Q: The target is the anti-sigma B factor antagonist from Umezawaea: MTNVPPPTTAAEDVVVVVSGGDLDMDGASDLSIDLGLAISARPRAVIADLTAVRFLSAAGLSALERAHHHADAVHSRLAVVAAQRCVLLPLALTRLDAVLTMFRDLSAARTFVNDLLGAELGP

The starting antibody Fv, numbered sequentially along each chain, is: VH: EVQLVESGGGLVQPGGSLRLSCAASGFTSSDYYMHWVRQAPGKGLEWVASINPEFGVTYYADSVKGRFTISADTSKNTAYLQMNSLRAEDTAVYYCARTEGFPTTRLGFSYWGQGTLVTVSS VL: DIQMTQSPSSLSASVGDRVTITCRASQSISYYLAWYQQKPGKAPKLLIYSASILQSGVPSRFSGSRSGTDFTLTISSLQPEDFATYYCQQNNTPPFTFGQGTKVEIK

Folding the sequences together gives this model.
């Protein structure tokens, strides 16, 4: 599994969780665990980098939806990065794309998160 | 230059139909959400409908469900609003709008057209 | 449906004043709130998205903040060109409802 290690402190501002391959039942379970650990540390933001995902099952969709609600509950910001049709199509068909904050590449997601965190702290 | 241009507004009798168009130009991608927002004379803004043009996923306000249909033609970078069974309460300026963040509606409507007036009157 | 309640419905202020407009959501919308400015006869213009992020090209005298379900738009030093009606919009869950608007008049 090519996951980002869980954060070790509450001081981390942004955590990137990288996932790839097939998000079938096993892959979705791994993603859910990694996102759960990252969000539970209450970072300012979590970025789910799905750019290496080749397949997104119903279980993978559920893992993302649960992560969205979890992040909202702990006041952490979740951004999802994907550009490939095998991820974007299932999200659109289930309307989860209207729930998640999505970007086509990691650079755009990082810029958004940094701007959001800067604006919240004010001048 | 990025532009959204609405067309197709006009005067129509109650129970009639009208089709609005929103032509988009200057965008680097045609797969961002397109929206229709209306504003009755002297009133506030009301969201009407949204579409993801790439996948055809749609959303509607309760006030227009079953009467209005949003659609898109990505080859023309154009969204449409087919309005059937029109009522006096549908009288408004209709704006089209687009989000910047793909594919989400959560980042606000970054681009707006000039609006087209629809008047439903006997 | 999530209802967005703006206050005040209108206000008058002088050039240079600090102006505050409030928008309350009927339930949690997280940070997914946008502010728009609309001048008479014109389309709305996005000022702020995600509660606090300033849209590109918008003057820095505009700022947004969140406390729970209460959201605030602040104009730190009102300018003559800021005469307009201001709307909030929740972007969390369809239907993407707008507040009723706040008209700002400059004395």
């Amino acid at each position: 599994m090519t996951n980002v290690p869980p954060p070790t402190t509450a001081a981390e501002d942004v955590v990137v969780v990288v996932s790839g391959g097939d998000l079938d039942m096993d892959g979705a379970s791994d993603l859910s665990i990694d996102l759960g650990l990252a969000i539970s540390a209450r970072p300012r933001a979590v970025i789910a980098d799905l750019t290496a995902v080749r397949f997104l099952s119903a279980a993978g969709l559920s893992a993302l939806e649960r992560a969205h609600h979890h992040a909202d509950a702990v006041h952490s910001r979740l951004a999802v990065v994907a550009a490939q049709r095998c991820v974007l199509l299932p999200l659109a068909l289930t309307r989860l794309d209207a729930v998640l904050t999505m970007f086509r590449d990691l650079s755009a997601a990082r810029t958004f998160v940094n701007d959001l965190l800067g604006a919240e702290l004010g001048p | 230059e990025v532009q959204l241009v609405e067309s197709g507004g006009g005067l129509v009798q109650p129970g009639g139909s009208l089709r609005l168009s929103c032509a988009a130009s200057g965008f680097t991608s045609s797969d961002y959400y397109m929206h229709w927002v209306r504003q009755a004379p002297g009133k506030g803004l009301e969201w009407v409908a949204s579409i993801n043009p790439e996948f055809g996923v749609t959303y509607y306000a309760d006030s227009v469900k079953g009467r209005f249909t949003i659609s898109a033609d990505t080859s023309k970078n154009t969204a449409y609003l087919q309005m059937n069974s029109l009522r006096a309460e549908d009288t408004a300026v209709y704006y089209c709008a687009r989000t910047e963040g793909f594919p989400t509606t959560r980042l606000g409507f970054s681009y707006w057209g000039q609006g087209t007036l629809v008047t439903v009157s006997s | 449906d999530i209802q967005m309640t703006q206050s005040p419905s209108s206000l008058s202020a002088s050039v240079g004043d600090r102006v505050t407009i409030t928008c309350r959501a009927s339930q949690s919308i997280s940070y997914y709130l946008a502010w728009y400015q609309q001048k008479p006869g014109k389309a709305p213009k996005l000022l702020i998205y995600s509660a606090s992020i300033l849209q590109s090209g918008v003057p820095s005298r505009f700022s947004g903040s969140r406390s729970g379900t209460d959201f605030t738009l602040t104009i730190s030093s009102l300018q003559p060109e800021d005469f307009a009606t201001y709307y909030c919009q929740q972007n969390n869950t369809p239907p993407f409802t707008f507040g009723q608007g706040t008209k700002v008049e400059i004395k």

Every structure and outcome here is computed, and none is measured.

What does VH R106P do?

A: Computed binding goes up, so proline stays. In CDR-H3, VH Arg106 hydrogen-bonds to the backbone of target Val99, whereas proline only grazes target Ala98. Elsewhere, VL Ser28 and VL Tyr31 gain hydrogen bonds to target Asp72 and Thr101, while VH Glu54 loses its salt bridge to target Arg85. A stiffer loop may explain the improvement.

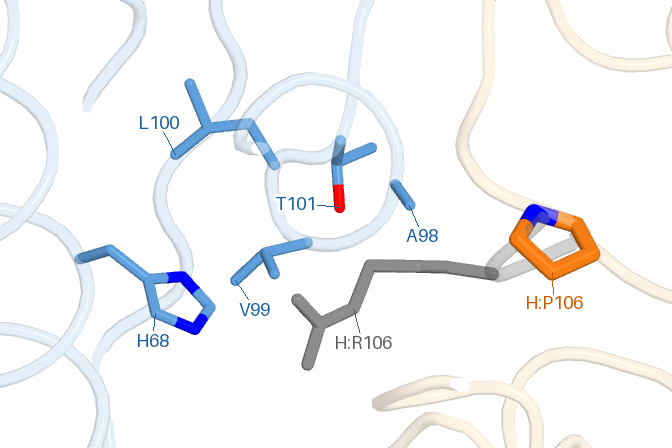
VH R106P near target Ala98 and Val99, with the old side chain gray, the new one orange and target residues blue. Each close-up shows one of several predicted models, with close polar atoms joined by dashes; the text goes by what most predictions agree on, which may be fewer bonds.

Q: What about VH P103K, in the same loop?

A: It is predicted to be neutral and is not kept. Proline rests against target Met102 and lysine against target Phe103, while VH Phe102 loses contact with target Arg104. The exchange seems to even out.

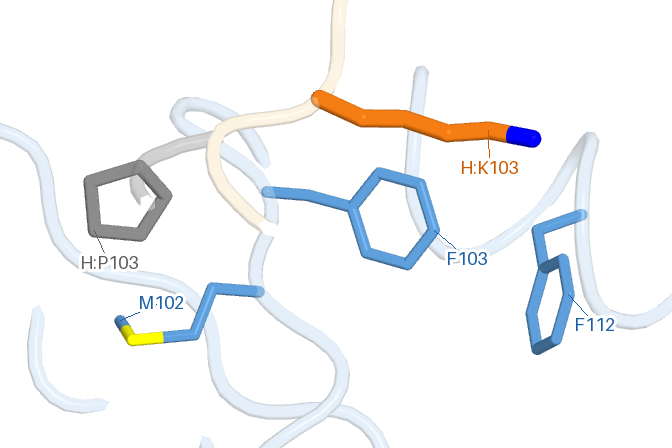
VH P103K near target Met102 and Phe103, with the old binder laid onto the new pose.

Q: And VH T104S + VL T93P?

A: This variant scores above the best design so far, and both substitutions carry forward. Where threonine leans on target Asp97, the smaller serine hydrogen-bonds to the backbone of Asp97 and Leu100. VL position 93, in CDR-L3, makes no lasting contact either way, but neighboring VL Asn92 now touches target Val99 and bonds to its backbone. Either substitution could be responsible.

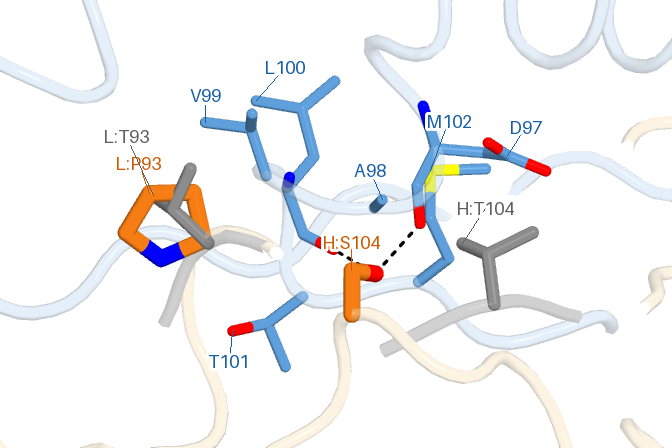
VH T104S + VL T93P beside target residues Asp97 to Met102, with the old binder laid onto the new pose.

Q: How does VH F55Y + VH Y59H + VH S104G + VL Y31H fare?

A: Computed binding goes down sharply. In CDR-H2, VH Phe55 covers target Arg85, Leu88, Leu89 and Ala92, but tyrosine keeps only Leu89 and Ala92. VH His59 preserves contact with target Arg95. Glycine drops the bond to target Leu100, and VH Tyr33 and VH Asn52 lose theirs to target Asp97. In CDR-L1, histidine bonds to target Arg77 but gives up Thr101 and Phe112. No single loss can take the blame.

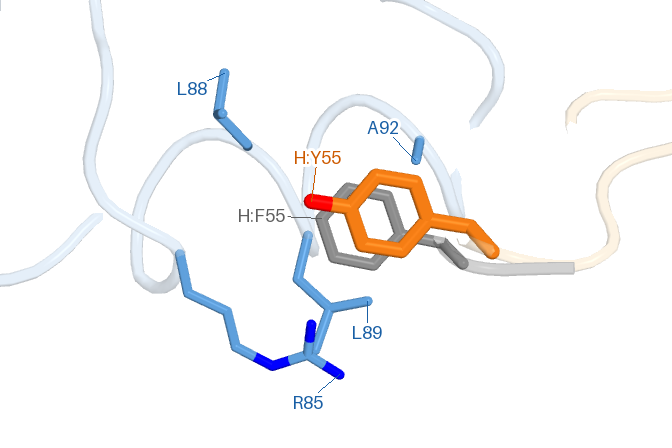
VH F55Y near target Arg85, Leu88, Leu89 and Ala92.

Q: What happens with VH T105S?

A: The calculation shows no real preference, so threonine stays. It only brushes target Leu100 and Met102, and serine has no stable contact, though VH Pro106 gains one with target Thr101. The methyl group apparently matters little here.

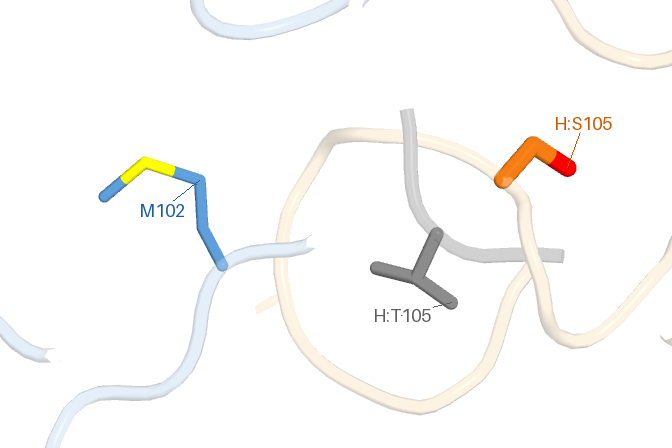
VH T105S near target Met102.

Q: What of VL Y31Q + VL Y32N?

A: The pair is strongly disfavored by the calculation. Both CDR-L1 tyrosines hydrogen-bond to target Thr101. VL Tyr31 also lies against target Arg77, Phe112 and Leu116, and VL Tyr32 against His68. Glutamine and asparagine bond instead to target Glu120 and Arg77, respectively, which probably cannot replace the broad surface of aromatic rings.

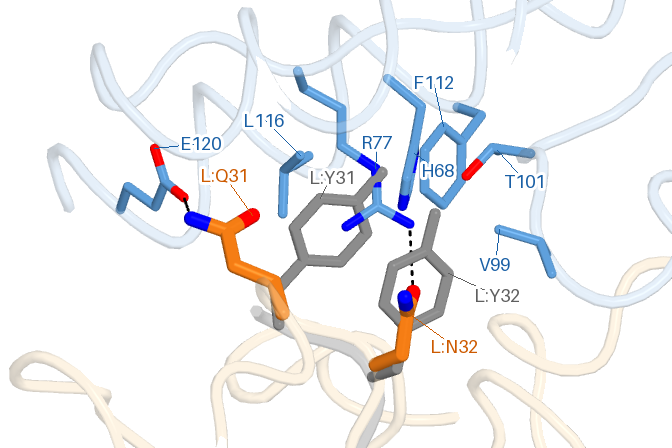
VL Y31Q + VL Y32N near target His68, Arg77, Thr101, Phe112 and Glu120.

Q: And VL I53E, in CDR-L2?

A: It scores far below the best design so far. Isoleucine sits against target Asp115 and Leu116, while glutamate hardly reaches Leu116. VL Tyr31 also loses target Phe112 and Leu116, and VL Ser52 loses Ala119. A negative charge likely suits neither this greasy helix face nor its aspartate.

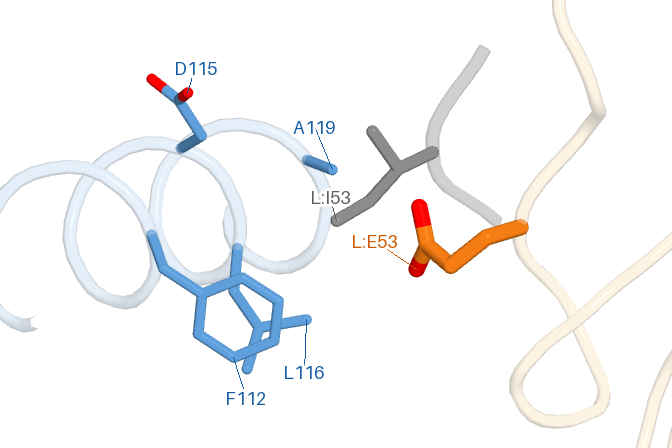
VL I53E near target Phe112, Asp115, Leu116 and Ala119.

Q: What comes of VH Y33N + VH V57M + VH P103N + VL S50W?

A: The combination is computed to be highly unfavorable. Asparagine at VH position 33, in CDR-H1, loses tyrosine's hydrogen bond to target Asp97. Methionine keeps target Ala92 but not Arg95, and VH Asn103 lacks even proline's faint contact with Asp97. Tryptophan extends serine's contact with target Phe112 to Arg77 and Thr101, while VL Tyr31 loses Thr101, Phe112 and Leu116. The bulky ring may crowd it out.

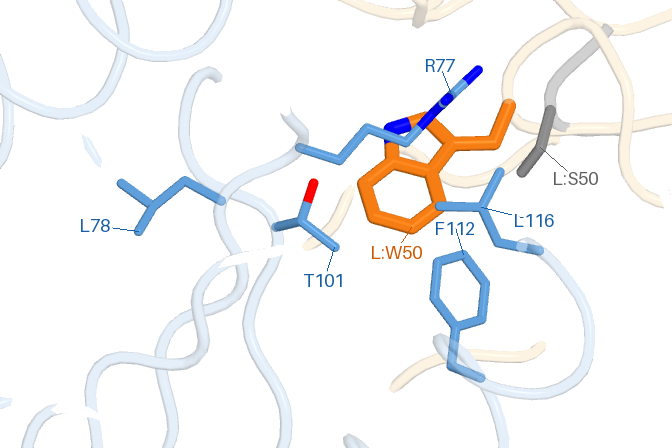
VL S50W near target Arg77, Thr101, Phe112 and Leu116.

Q: How about VH E54Y + VL N92E?

A: Computed binding goes down. VH Glu54, by now paired with target Arg104, gives way to a tyrosine that only skims Arg85, and VH Asp31 also loses its salt bridge to Arg104. VL Glu92 still touches target Val99 but trades the bond to its backbone for one to His68. Losing both the charge pairing and the backbone bond plausibly hurts.

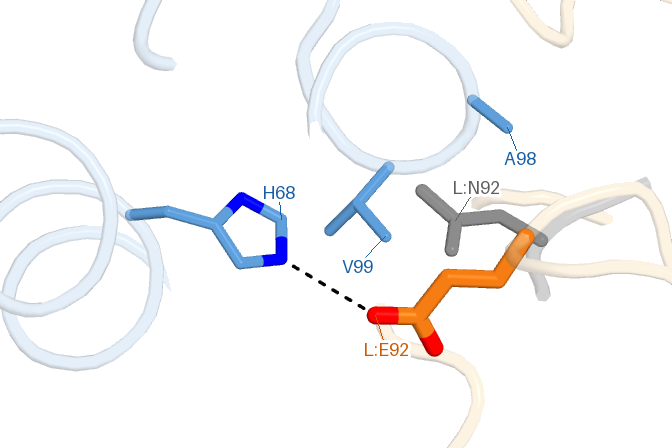
VL N92E near target His68, Ala98 and Val99.

Q: What about VH D31L + VH P103S + VH S104P + VH T105S?

A: This variant is favored by the calculation and becomes the best design so far. Leucine abandons the salt bridge to target Arg104, and proline swaps serine's hydrogen bonds for contact with target Ala98. However, VH Ser103 now bonds to the backbone of target Leu100 and Met102, and VH Ser105 to that of Ala98, where their predecessors hardly touch the target. T105S is predicted to be neutral alone, so the gain may reflect how the reshaped loop fits as a whole.

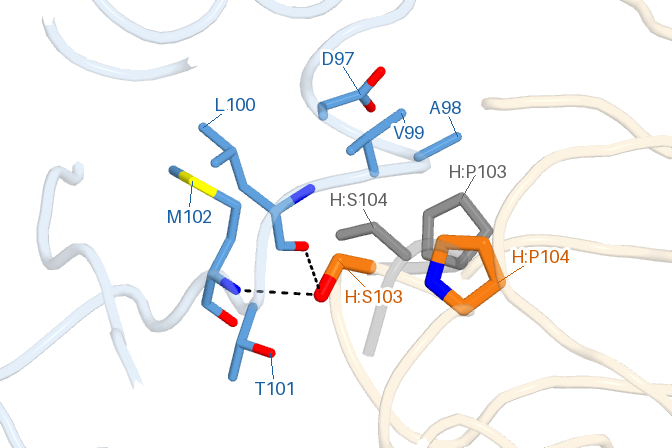
VH S104P + VH P103S beside target residues Asp97 to Met102.

Q: And VH Y33R + VH V57I?

A: Together they are predicted to be strongly deleterious. Arginine replaces tyrosine's hydrogen bond to target Asp97 with a salt bridge and a backbone bond, and isoleucine touches target Ala92 and Arg95 just as valine does. These contacts do not explain the drop.

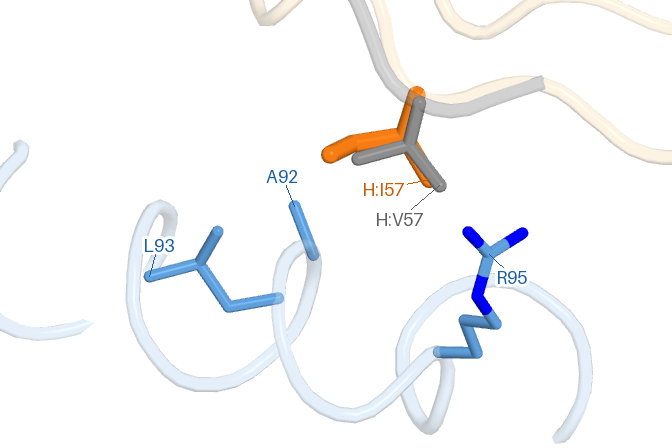
VH V57I near target Ala92, Leu93 and Arg95.

Q: What does VH F55N + VH P104S + VH S105Y + VL S50F do?

A: Computed binding goes down steeply, and no reliable pose emerges, so the new contacts are unknown. The variant removes the ring covering target Leu88 and Leu89 and the proline against Ala98. It also puts large aromatics where serines meet target Ala98 and Phe112. Lost packing and crowding are both possible causes.

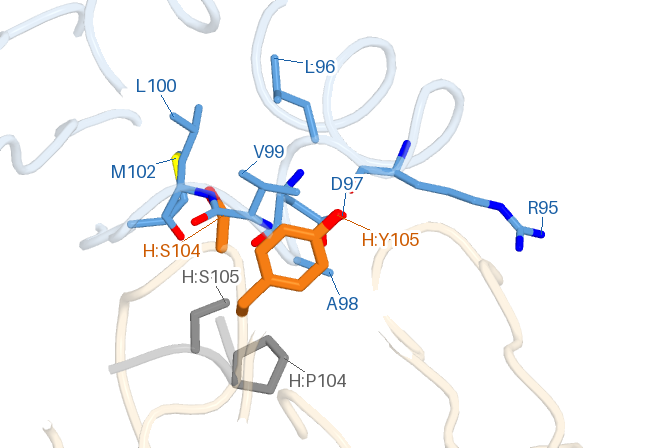
VH S105Y + VH P104S near target Asp97, Ala98 and Val99, with the variant laid onto the earlier design's pose.

Q: How does VH F55I + VH V57T + VH T58K + VH F102L compare?

A: It scores far below the best design so far. Isoleucine loses target Arg85, threonine loses Arg95, and VH Lys58 lacks the old backbone hydrogen bond to Arg95. VH Asn52 and VH Glu54 also let go of target Asp97 and Arg104. Leucine spreads from target Arg104 onto Leu88, Met102 and Phe103, but this seemingly cannot offset a loosened CDR-H2.

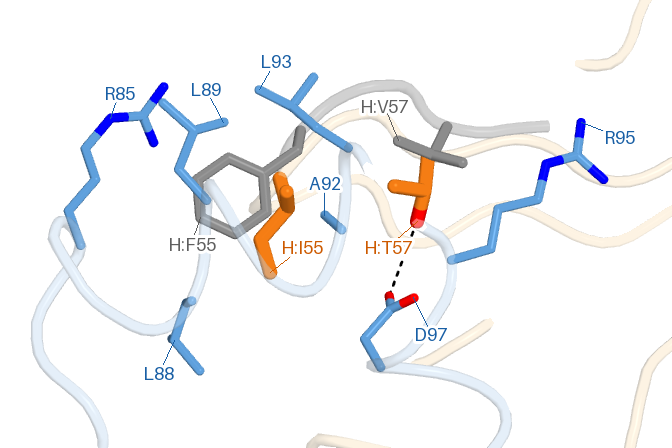
VH F55I + VH V57T near target Arg85, Leu88, Leu89, Ala92 and Arg95.

Q: And VH F102W + VH S103N + VH S105A + VL Y31G?

A: The set is computed to be unfavorable. Tryptophan adds contact with target Leu88 and Met102, but asparagine loses the bond to Leu100 and alanine the bond to Ala98. Glycine removes the VL Tyr31 ring and scarcely meets target Arg77. The losses probably outweigh the larger VH ring.

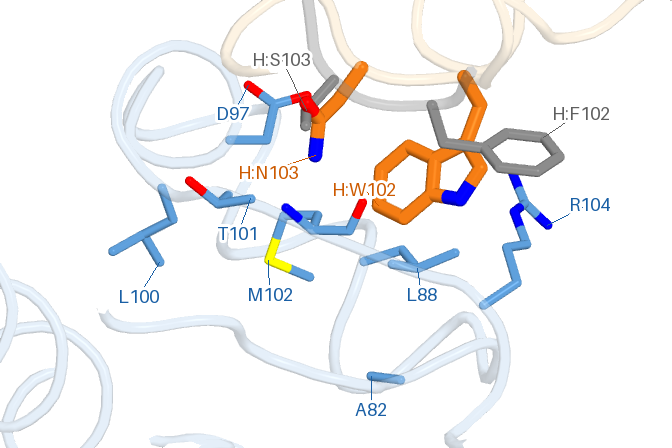
VH S103N + VH F102W near target Leu88, Leu100, Met102 and Arg104.

Q: Which design is best overall?

A: Relative to the start, it carries VH D31L + VH P103S + VH T104P + VH T105S + VH R106P + VL T93P. Its computed binding is far higher, and its interface is predicted with confidence.

Its sequence is: VH: EVQLVESGGGLVQPGGSLRLSCAASGFTSSLYYMHWVRQAPGKGLEWVASINPEFGVTYYADSVKGRFTISADTSKNTAYLQMNSLRAEDTAVYYCARTEGFSPSPLGFSYWGQGTLVTVSS VL: DIQMTQSPSSLSASVGDRVTITCRASQSISYYLAWYQQKPGKAPKLLIYSASILQSGVPSRFSGSRSGTDFTLTISSLQPEDFATYYCQQNNPPPFTFGQGTKVEIK

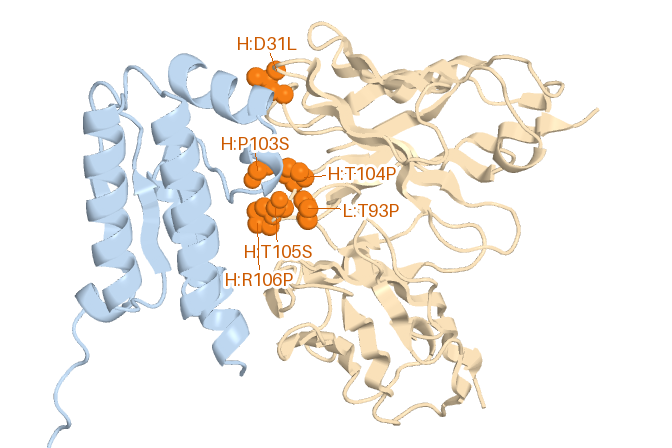
The final complex, with the target pale blue, the binder pale orange and side chains that differ from the start as orange spheres.

Q: What does this target want from a binder?

A: Along the target's Ala98 to Met102 stretch, the predictions favor small hydrogen-bonding residues that reach the backbone, namely VH Ser103, VH Ser105 and VL Asn92, supported by prolines at VH positions 104 and 106.

On the target's helices they favor nonpolar cover: VH Phe55 over Leu88, Leu89 and Ala92, and VL Ile53 and VL Tyr31 over Phe112 and Leu116. Polar partners complete the modelled interface, with VL Tyr31 and VL Tyr32 bonding to target Thr101, VH Tyr33 and VH Asn52 to Asp97, and VH Glu54 to Arg104.

They argue most directly against a negative charge at VL position 53. Variants that replace VH Tyr33, VH Phe55, VH Val57 or VL Tyr31, or enlarge VL Ser50, are also disfavored, although those substitutions always come with others.